# Fitting a nanobody to a zinc ribbon protein

The surface this nanobody covers is a patch of beta strands and adjoining loops on a zinc ribbon domain-containing protein from Motilimonas. Leucines and a phenylalanine lie there among threonines, glutamines, lysines and an arginine.

The target sequence: MKALACPSCNEQMNYLGKFTYHCEPCDKTYQAQVHCNQCGERLELLKACGAVDFFCNSCNEMKSKSSADYRLTELSQ

The starting nanobody: DVQLVESGGGSVQAGGSLRLSCAASGRTSDNLTMAWFRQAPGKEREFVVAILWGLGYTSYADSVKGRFTISVDNAKDTVYLQMNSLKPEDTAVYYCAADDYFVRRAEDYRYWGLGTQVTVSS

Every structure here is predicted, and every change in binding is a model's estimate, not a measurement. Residues are numbered sequentially along each chain, not by an antibody scheme, and belong to the nanobody unless marked as the target's. Each step is compared with the reference, the best design so far, and its mutations carry forward only if it becomes the new reference.

## The CDR1 and CDR2 side

What happens when L52I and L55W enter CDR2 together? L52 only grazes target T20, Q31 and L75, while L55 rests against target T20. The pair underperforms the starting design in silico, and the model cannot place it on the target with confidence. Tryptophan may be too bulky at position 55, though either mutation could contribute.

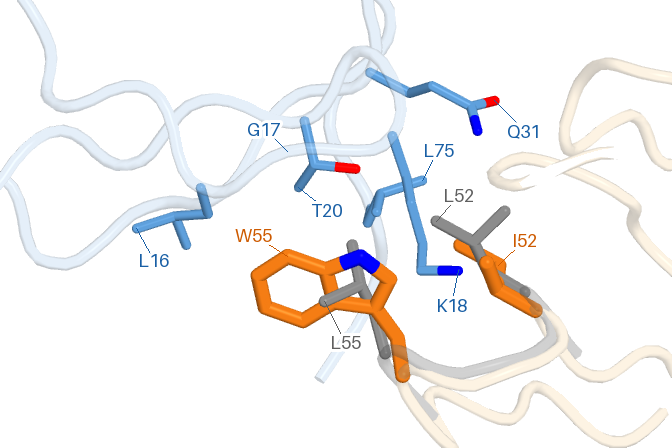
L52I and L55W near target K18, T20, Q31 and L75, with old side chains gray, new ones orange and target residues blue. In every panel, a dashed line is a polar contact in that particular model; a bond that most other predictions lack is treated as absent in the text.

How does CDR1 respond to D30S and N31D? Both original residues brush target K18, and N31 also skims target K47. Computed binding stays about level. S30 makes a backbone hydrogen bond to target K18, and D31 forms a salt bridge with it. The negative charge has simply moved along by one position, which may be why little changes.

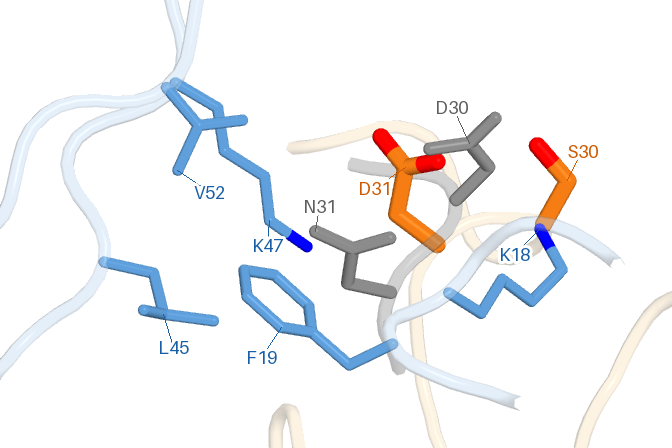
D30S and N31D beside target K18, F19 and K47.

What about Y57K, paired with R110Y in CDR3? Y57 lies against target T29, L75 and Q77, and R110 forms a salt bridge with target E44. This variant is expected to be a weaker binder, and no reliable arrangement of the complex emerges. Giving up the ring at 57 or the charge pair at 110 could account for that.

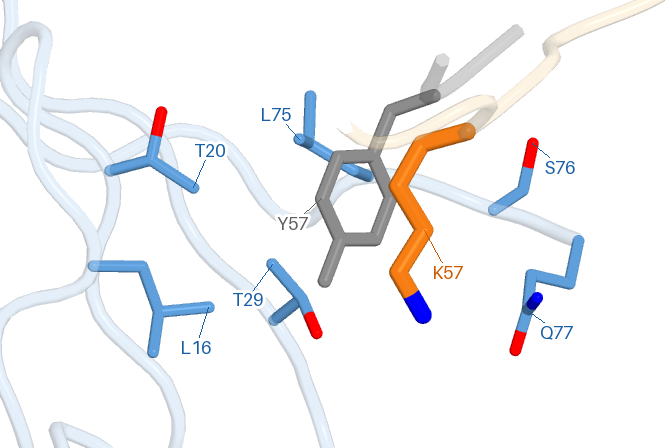
Y57K among target T29, L75 and Q77.

Does G56P make a difference? G56 has only a glancing contact with target Q77. By the model, the variant is about as likely to bind as the reference. P56 finds no lasting partner, although N31 gains a hydrogen bond to target K47. Since proline restricts the backbone, this position seems not to need glycine's flexibility.

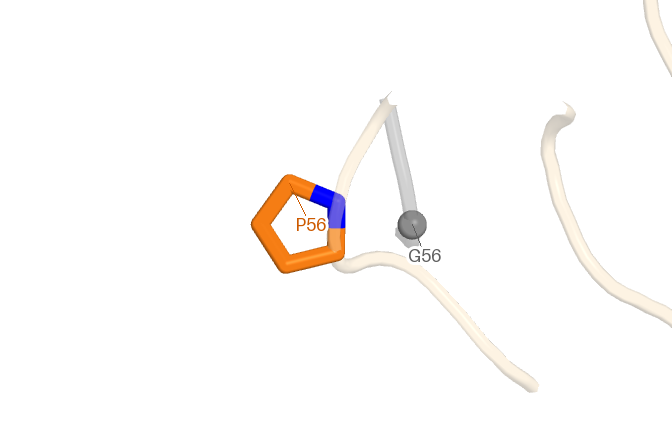
G56P, with no target residue close enough to be drawn.

And L55V with Y57F? The leucine meets target T20, and the tyrosine covers target T29, L75 and Q77. In silico, the result is roughly a tie. V55 now leans on target K18, while F57 contacts target L75, S76 and Q77. A smaller side chain at 55 and a ring without its hydroxyl at 57 appear to find comparable packing.

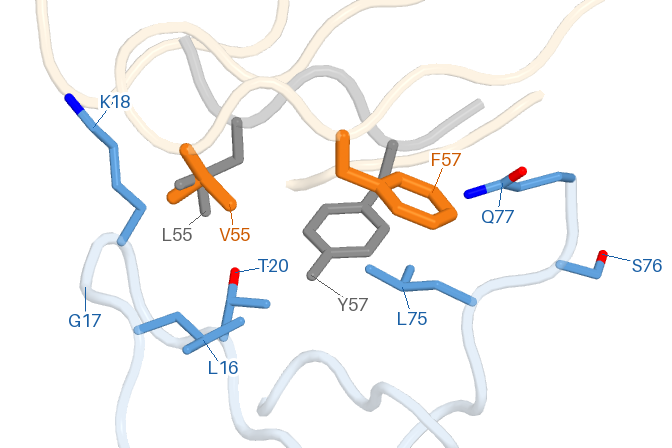
L55V and Y57F near target K18, T20, L75, S76 and Q77.

What does L52I do alongside V103S in CDR3? L52 sits at the fringe of target T20, Q31 and L75, and V103 just reaches target Q33 and R42. Computed binding hardly moves. I52 settles against target K18, and S103 has no consistent contact. Elsewhere, Y57 leaves target T29 and D100 loses its salt bridge to target K47, so gains and losses may cancel.

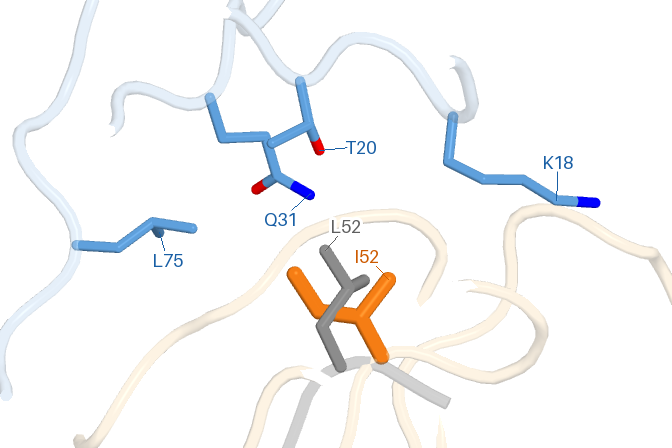
L52I facing target K18, T20, Q31 and L75.

## CDR3 and its neighboring loops

How does the design take G56S with Y101L? G56 is marginally in touch with target Q77. Y101 presses against target Q33, R42 and L45 and hydrogen bonds to the backbone of target L43. The model finds this variant less likely to bind and leaves its placement uncertain. Because position 56 accepts proline, the missing ring at 101 is the likelier cause.

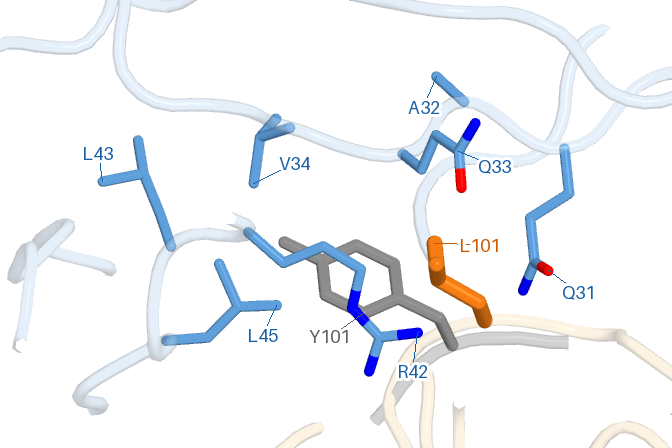
Y101L among target Q33, R42, L43 and L45.

What comes of combining D99I and Y101F? D99 forms a salt bridge with target R42, which Y101 also touches, along with target Q33, L43 and L45. Computed binding goes down, with no dependable structure for the complex. Isoleucine removes a charge and phenylalanine a hydroxyl, and this step cannot separate their effects.

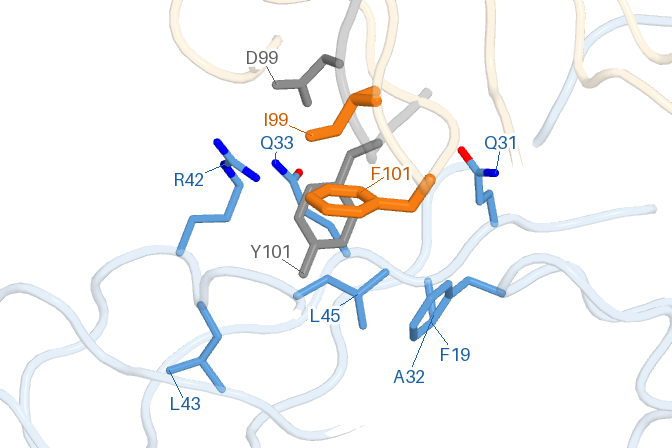
D99I and Y101F near target Q33, R42, L43 and L45.

What does Y101Q do alone? The tyrosine it replaces lies across target Q33, R42 and L45 and bonds to the target L43 backbone. The variant underperforms in silico and has no convincing position on the target. Glutamine can make hydrogen bonds, but it probably cannot stand in for a broad, flat ring.

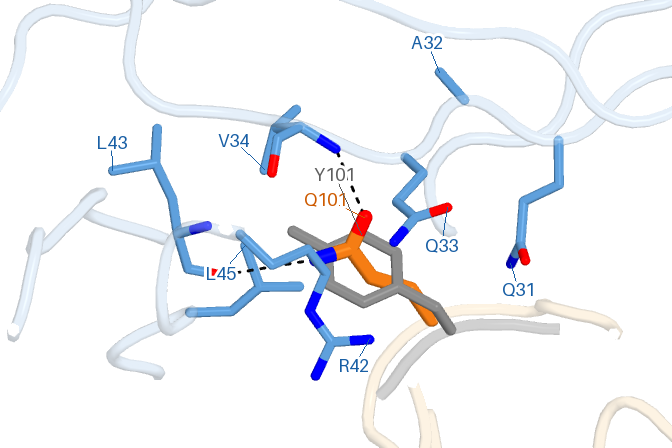
Y101Q beside target Q33, R42, L43 and L45.

How do F102R and D108E fare? F102 contacts target L75 and has a backbone hydrogen bond to target Q31, while D108 has one to target R42. A weaker binder is expected, and its contacts cannot be read with confidence. A charged arginine may be a poor neighbor for the target's leucine, although it is not tested alone.

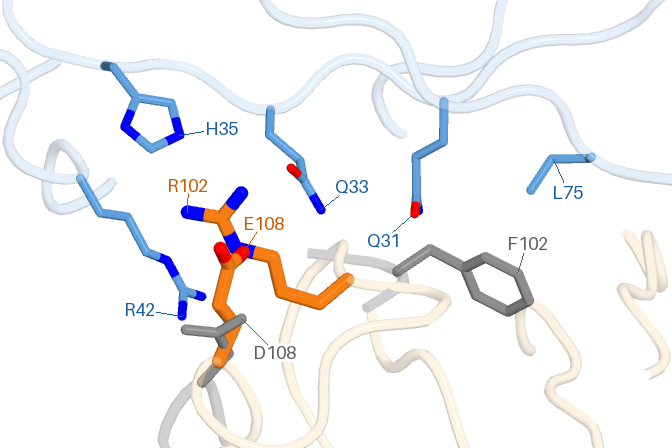
F102R and D108E near target Q31, R42 and L75.

What if Y101F is paired with L32Y in CDR1? L32 has no regular partner, whereas Y101 engages target Q33, R42, L43 and L45. This design outperforms the starting one in silico by a wide margin and becomes the reference.

Y32 reaches target K18, F19 and K47, plausibly because a tyrosine ring can lie against both another ring and the hydrocarbon stems of lysines. F101 nestles among target Q31, A32, Q33, V34, R42 and L45, and D100 gains a backbone hydrogen bond to target Q31. Shedding the hydroxyl may let the ring at 101 sit more snugly, but the credit belongs to the pair. In hindsight, D99I looks the more suspect half of the earlier Y101F step.

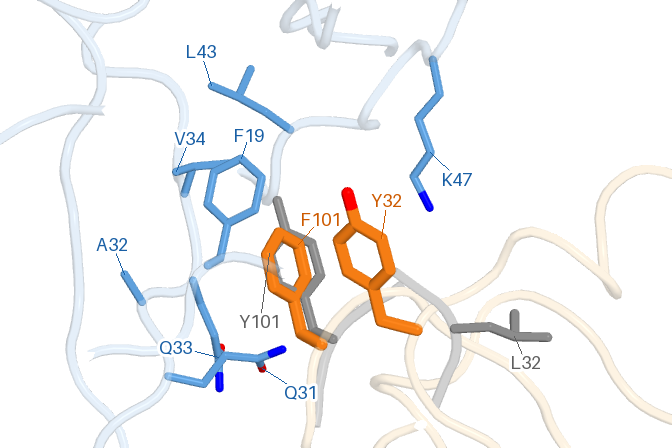
L32Y and Y101F with target F19, Q31, A32, Q33, V34 and K47.

Where do Y57W and F101E lead? Y57 now hydrogen bonds to target T29 while also touching target L75 and Q77, and F101 occupies the site between target Q31, R42 and L45. Computed binding falls sharply, and the model settles on no trustworthy complex. A carboxylate probably fits badly where a ring was packed, though the larger W57 may add to the damage.

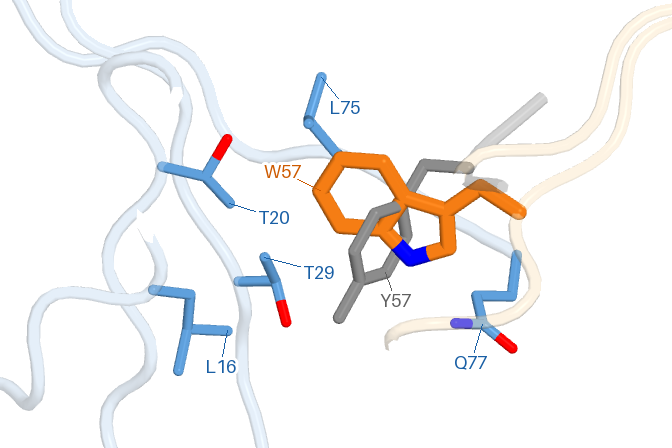
Y57W near target L16, T20, T29, L75 and Q77.

What is the effect of D100W? Besides its backbone bond to target Q31, D100 touches target L45 and forms a salt bridge with target K47. The variant is less likely to bind, by the model. W100 lies against target L45 and K47 but makes neither polar link. F101 picks up target F19, Y32 loses target K47, and D30 trades its backbone bond to that lysine for a salt bridge. The added bulk apparently does not repay what aspartate supplies.

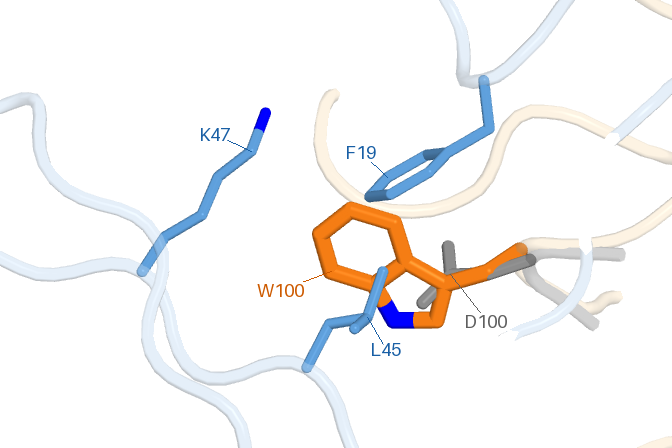
D100W beside target F19, L45 and K47.

How does D108E behave in the company of F102I? F102 meets target L75, and backbone hydrogen bonds link F102 to target Q31 and D108 to target R42. Computed binding goes up, and both mutations join the reference.

I102 keeps the phenylalanine's contacts, while E108 forms a salt bridge with target R42, perhaps thanks to its longer reach. In CDR2, Y57 adds target L16 and T20, and T58 bonds backbone to backbone with target S76. Neither mutation is isolated, but comparison with the F102R and D108E step suggests that position 102 prefers a nonpolar side chain.

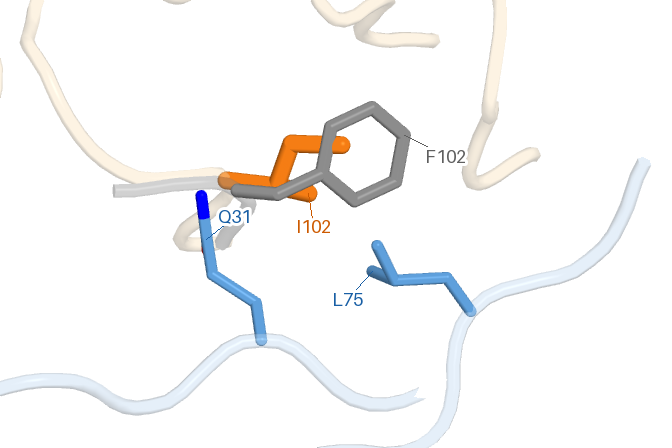
F102I next to target Q31 and L75.

What follows from D99S? D99, like E108, pairs its charge with target R42. The variant is expected to bind more weakly than the reference. S99 holds no steady contact, although I102 gains a backbone hydrogen bond to target Q33. The salt bridge from position 99 seems to matter even with another acid on the same arginine.

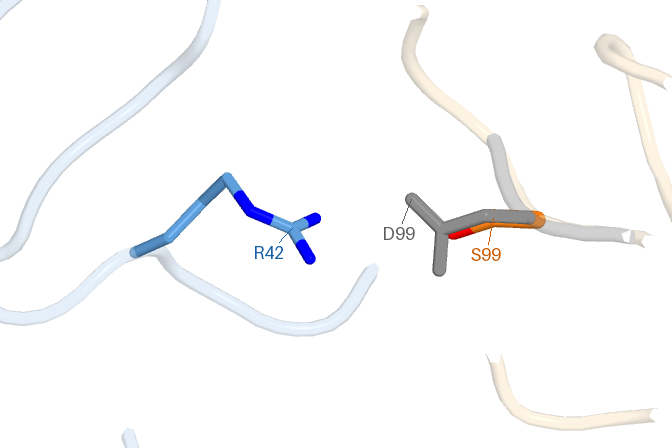
D99S beside target R42.

## Around target K18, F19 and Q31

What does L52I do on its own? The leucine still makes only light contact with target T20, Q31 and L75. The variant outperforms the reference in silico and replaces it.

I52 fits against target K18 and Q31, and L55 gains target L16, though I102 lets go of target L75. Isoleucine branches closer to the backbone, which may put its bulk where this surface can use it. Its earlier appearances bring no gain, so the benefit may be masked by those partner mutations or depend on the ones adopted since.

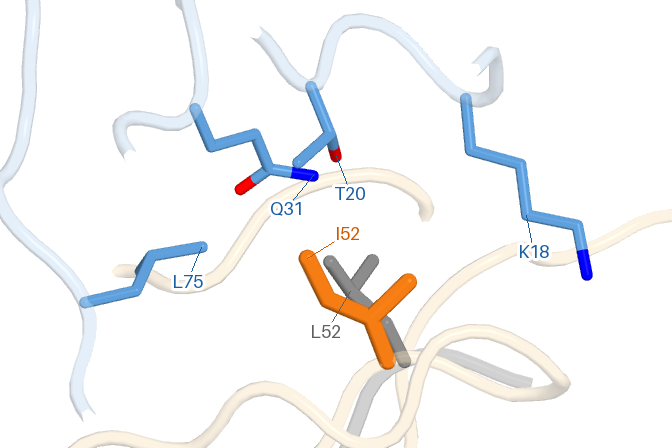
L52I among target K18, T20, Q31 and L75.

What happens with D100Y and F101I side by side? D100 engages target Q31, L45 and K47, and F101 contacts target F19, Q31, A32, Q33, R42 and L45. The model rates this variant far less likely to bind.

Y100 touches target F19 and L45 and bonds to the target L43 backbone, but the salt bridge is gone. I101 misses target A32 and L45. Further off, D30 and Y32 lose their links to target K47, and I52 loses target Q31. Together, the acid and the ring may help seat the other loops.

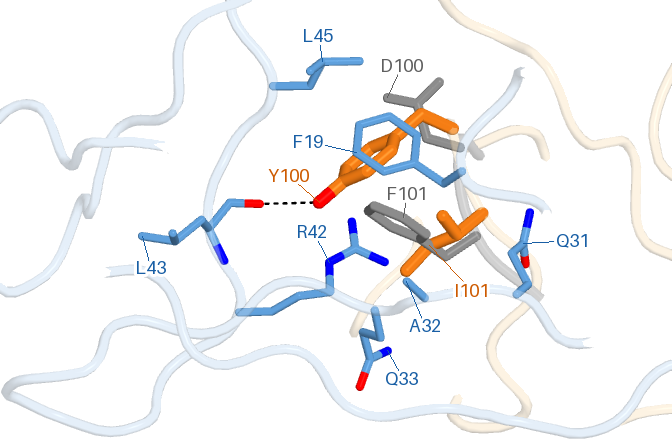
D100Y and F101I near target F19, Q31, R42, L43 and L45.

How does N31D fare by itself? N31 does no more than brush target K47. Computed binding drops steeply. D31 is just as loosely engaged, so its own contacts do not explain the result.

Around it, Y32 loses target K18 and F19, D30 switches its backbone bond from target K47 to target K18, and I102 regains target L75. Adjacent acids at 30 and 31 may repel each other and shift CDR1. That would fit the neutral outcome when D30S accompanies N31D, though that design also has no Y32 to displace.

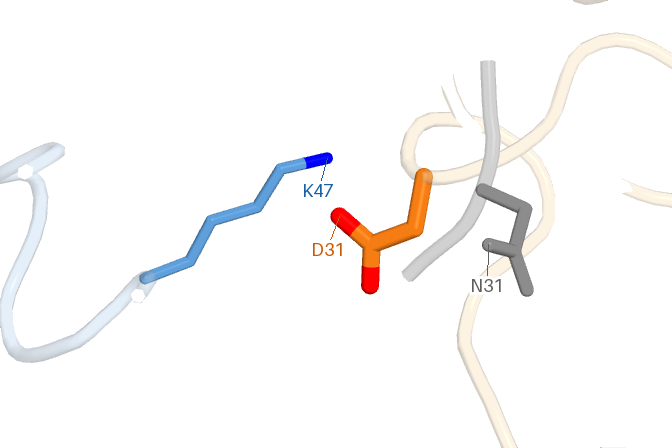
N31D near target K47.

And N31D together with Y32L? N31 skims target K47, while Y32 rests on target K18, F19 and K47. The pair underperforms heavily in silico. D31 only grazes the two target lysines, and L32 makes no stable contact. Among other shifts, W53 loses its backbone bond to target K18 and L55 leaves target L16. Leucine seems unable to fill the tyrosine's place, but N31D is so costly alone that the share due to Y32L is unclear.

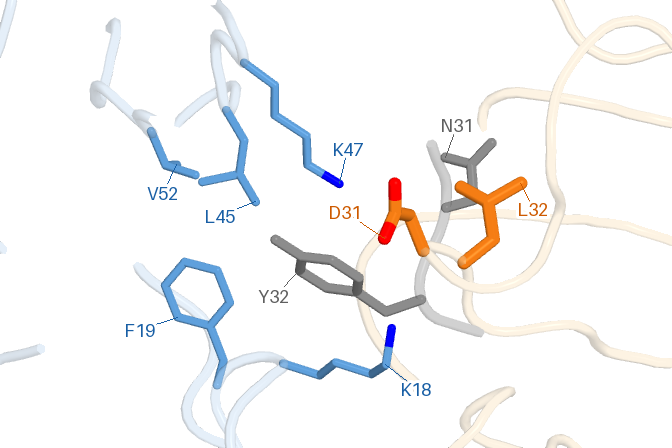
N31D and Y32L beside target K18, F19 and K47.

## The whole interface

The best design carries L32Y, L52I, Y101F, F102I and D108E. It is expected to be a much stronger binder than the starting nanobody, and its interface is predicted with confidence.

Its sequence: DVQLVESGGGSVQAGGSLRLSCAASGRTSDNYTMAWFRQAPGKEREFVVAIIWGLGYTSYADSVKGRFTISVDNAKDTVYLQMNSLKPEDTAVYYCAADDFIVRRAEEYRYWGLGTQVTVSS

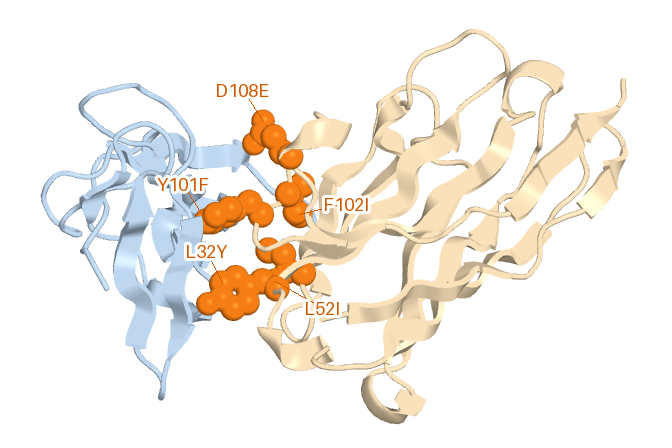
The final complex, with the target pale blue, the nanobody pale orange and side chains that differ from the start as orange spheres.

What does this target want from a binder? The predictions favor aromatic rings in all three loops: Y32 against target K18, F19 and K47, Y57 beside target L16, T29, L75 and Q77, and F101 between the target's Q31 to Q33 strand and its R42 and L45. Phenylalanine also appears tolerable at 57. Isoleucine is favored at 52, next to target K18 and Q31, and suits 102 when paired with E108.

They also favor acids placed to meet the target's positive charges, with D99 and E108 at target R42 and D100 at target K47. Backbone hydrogen bonds involving D30, W53, T58, D100 and I102 complete the fit.

Positions 56 and 103 look more forgiving. The predictions argue against nonaromatic residues at 101, removing the acid at 99 or 100, and placing D31 next to D30. Less firmly, since each appears only in a pair, they discourage tryptophan at 55 and a positive charge at 57 or 102.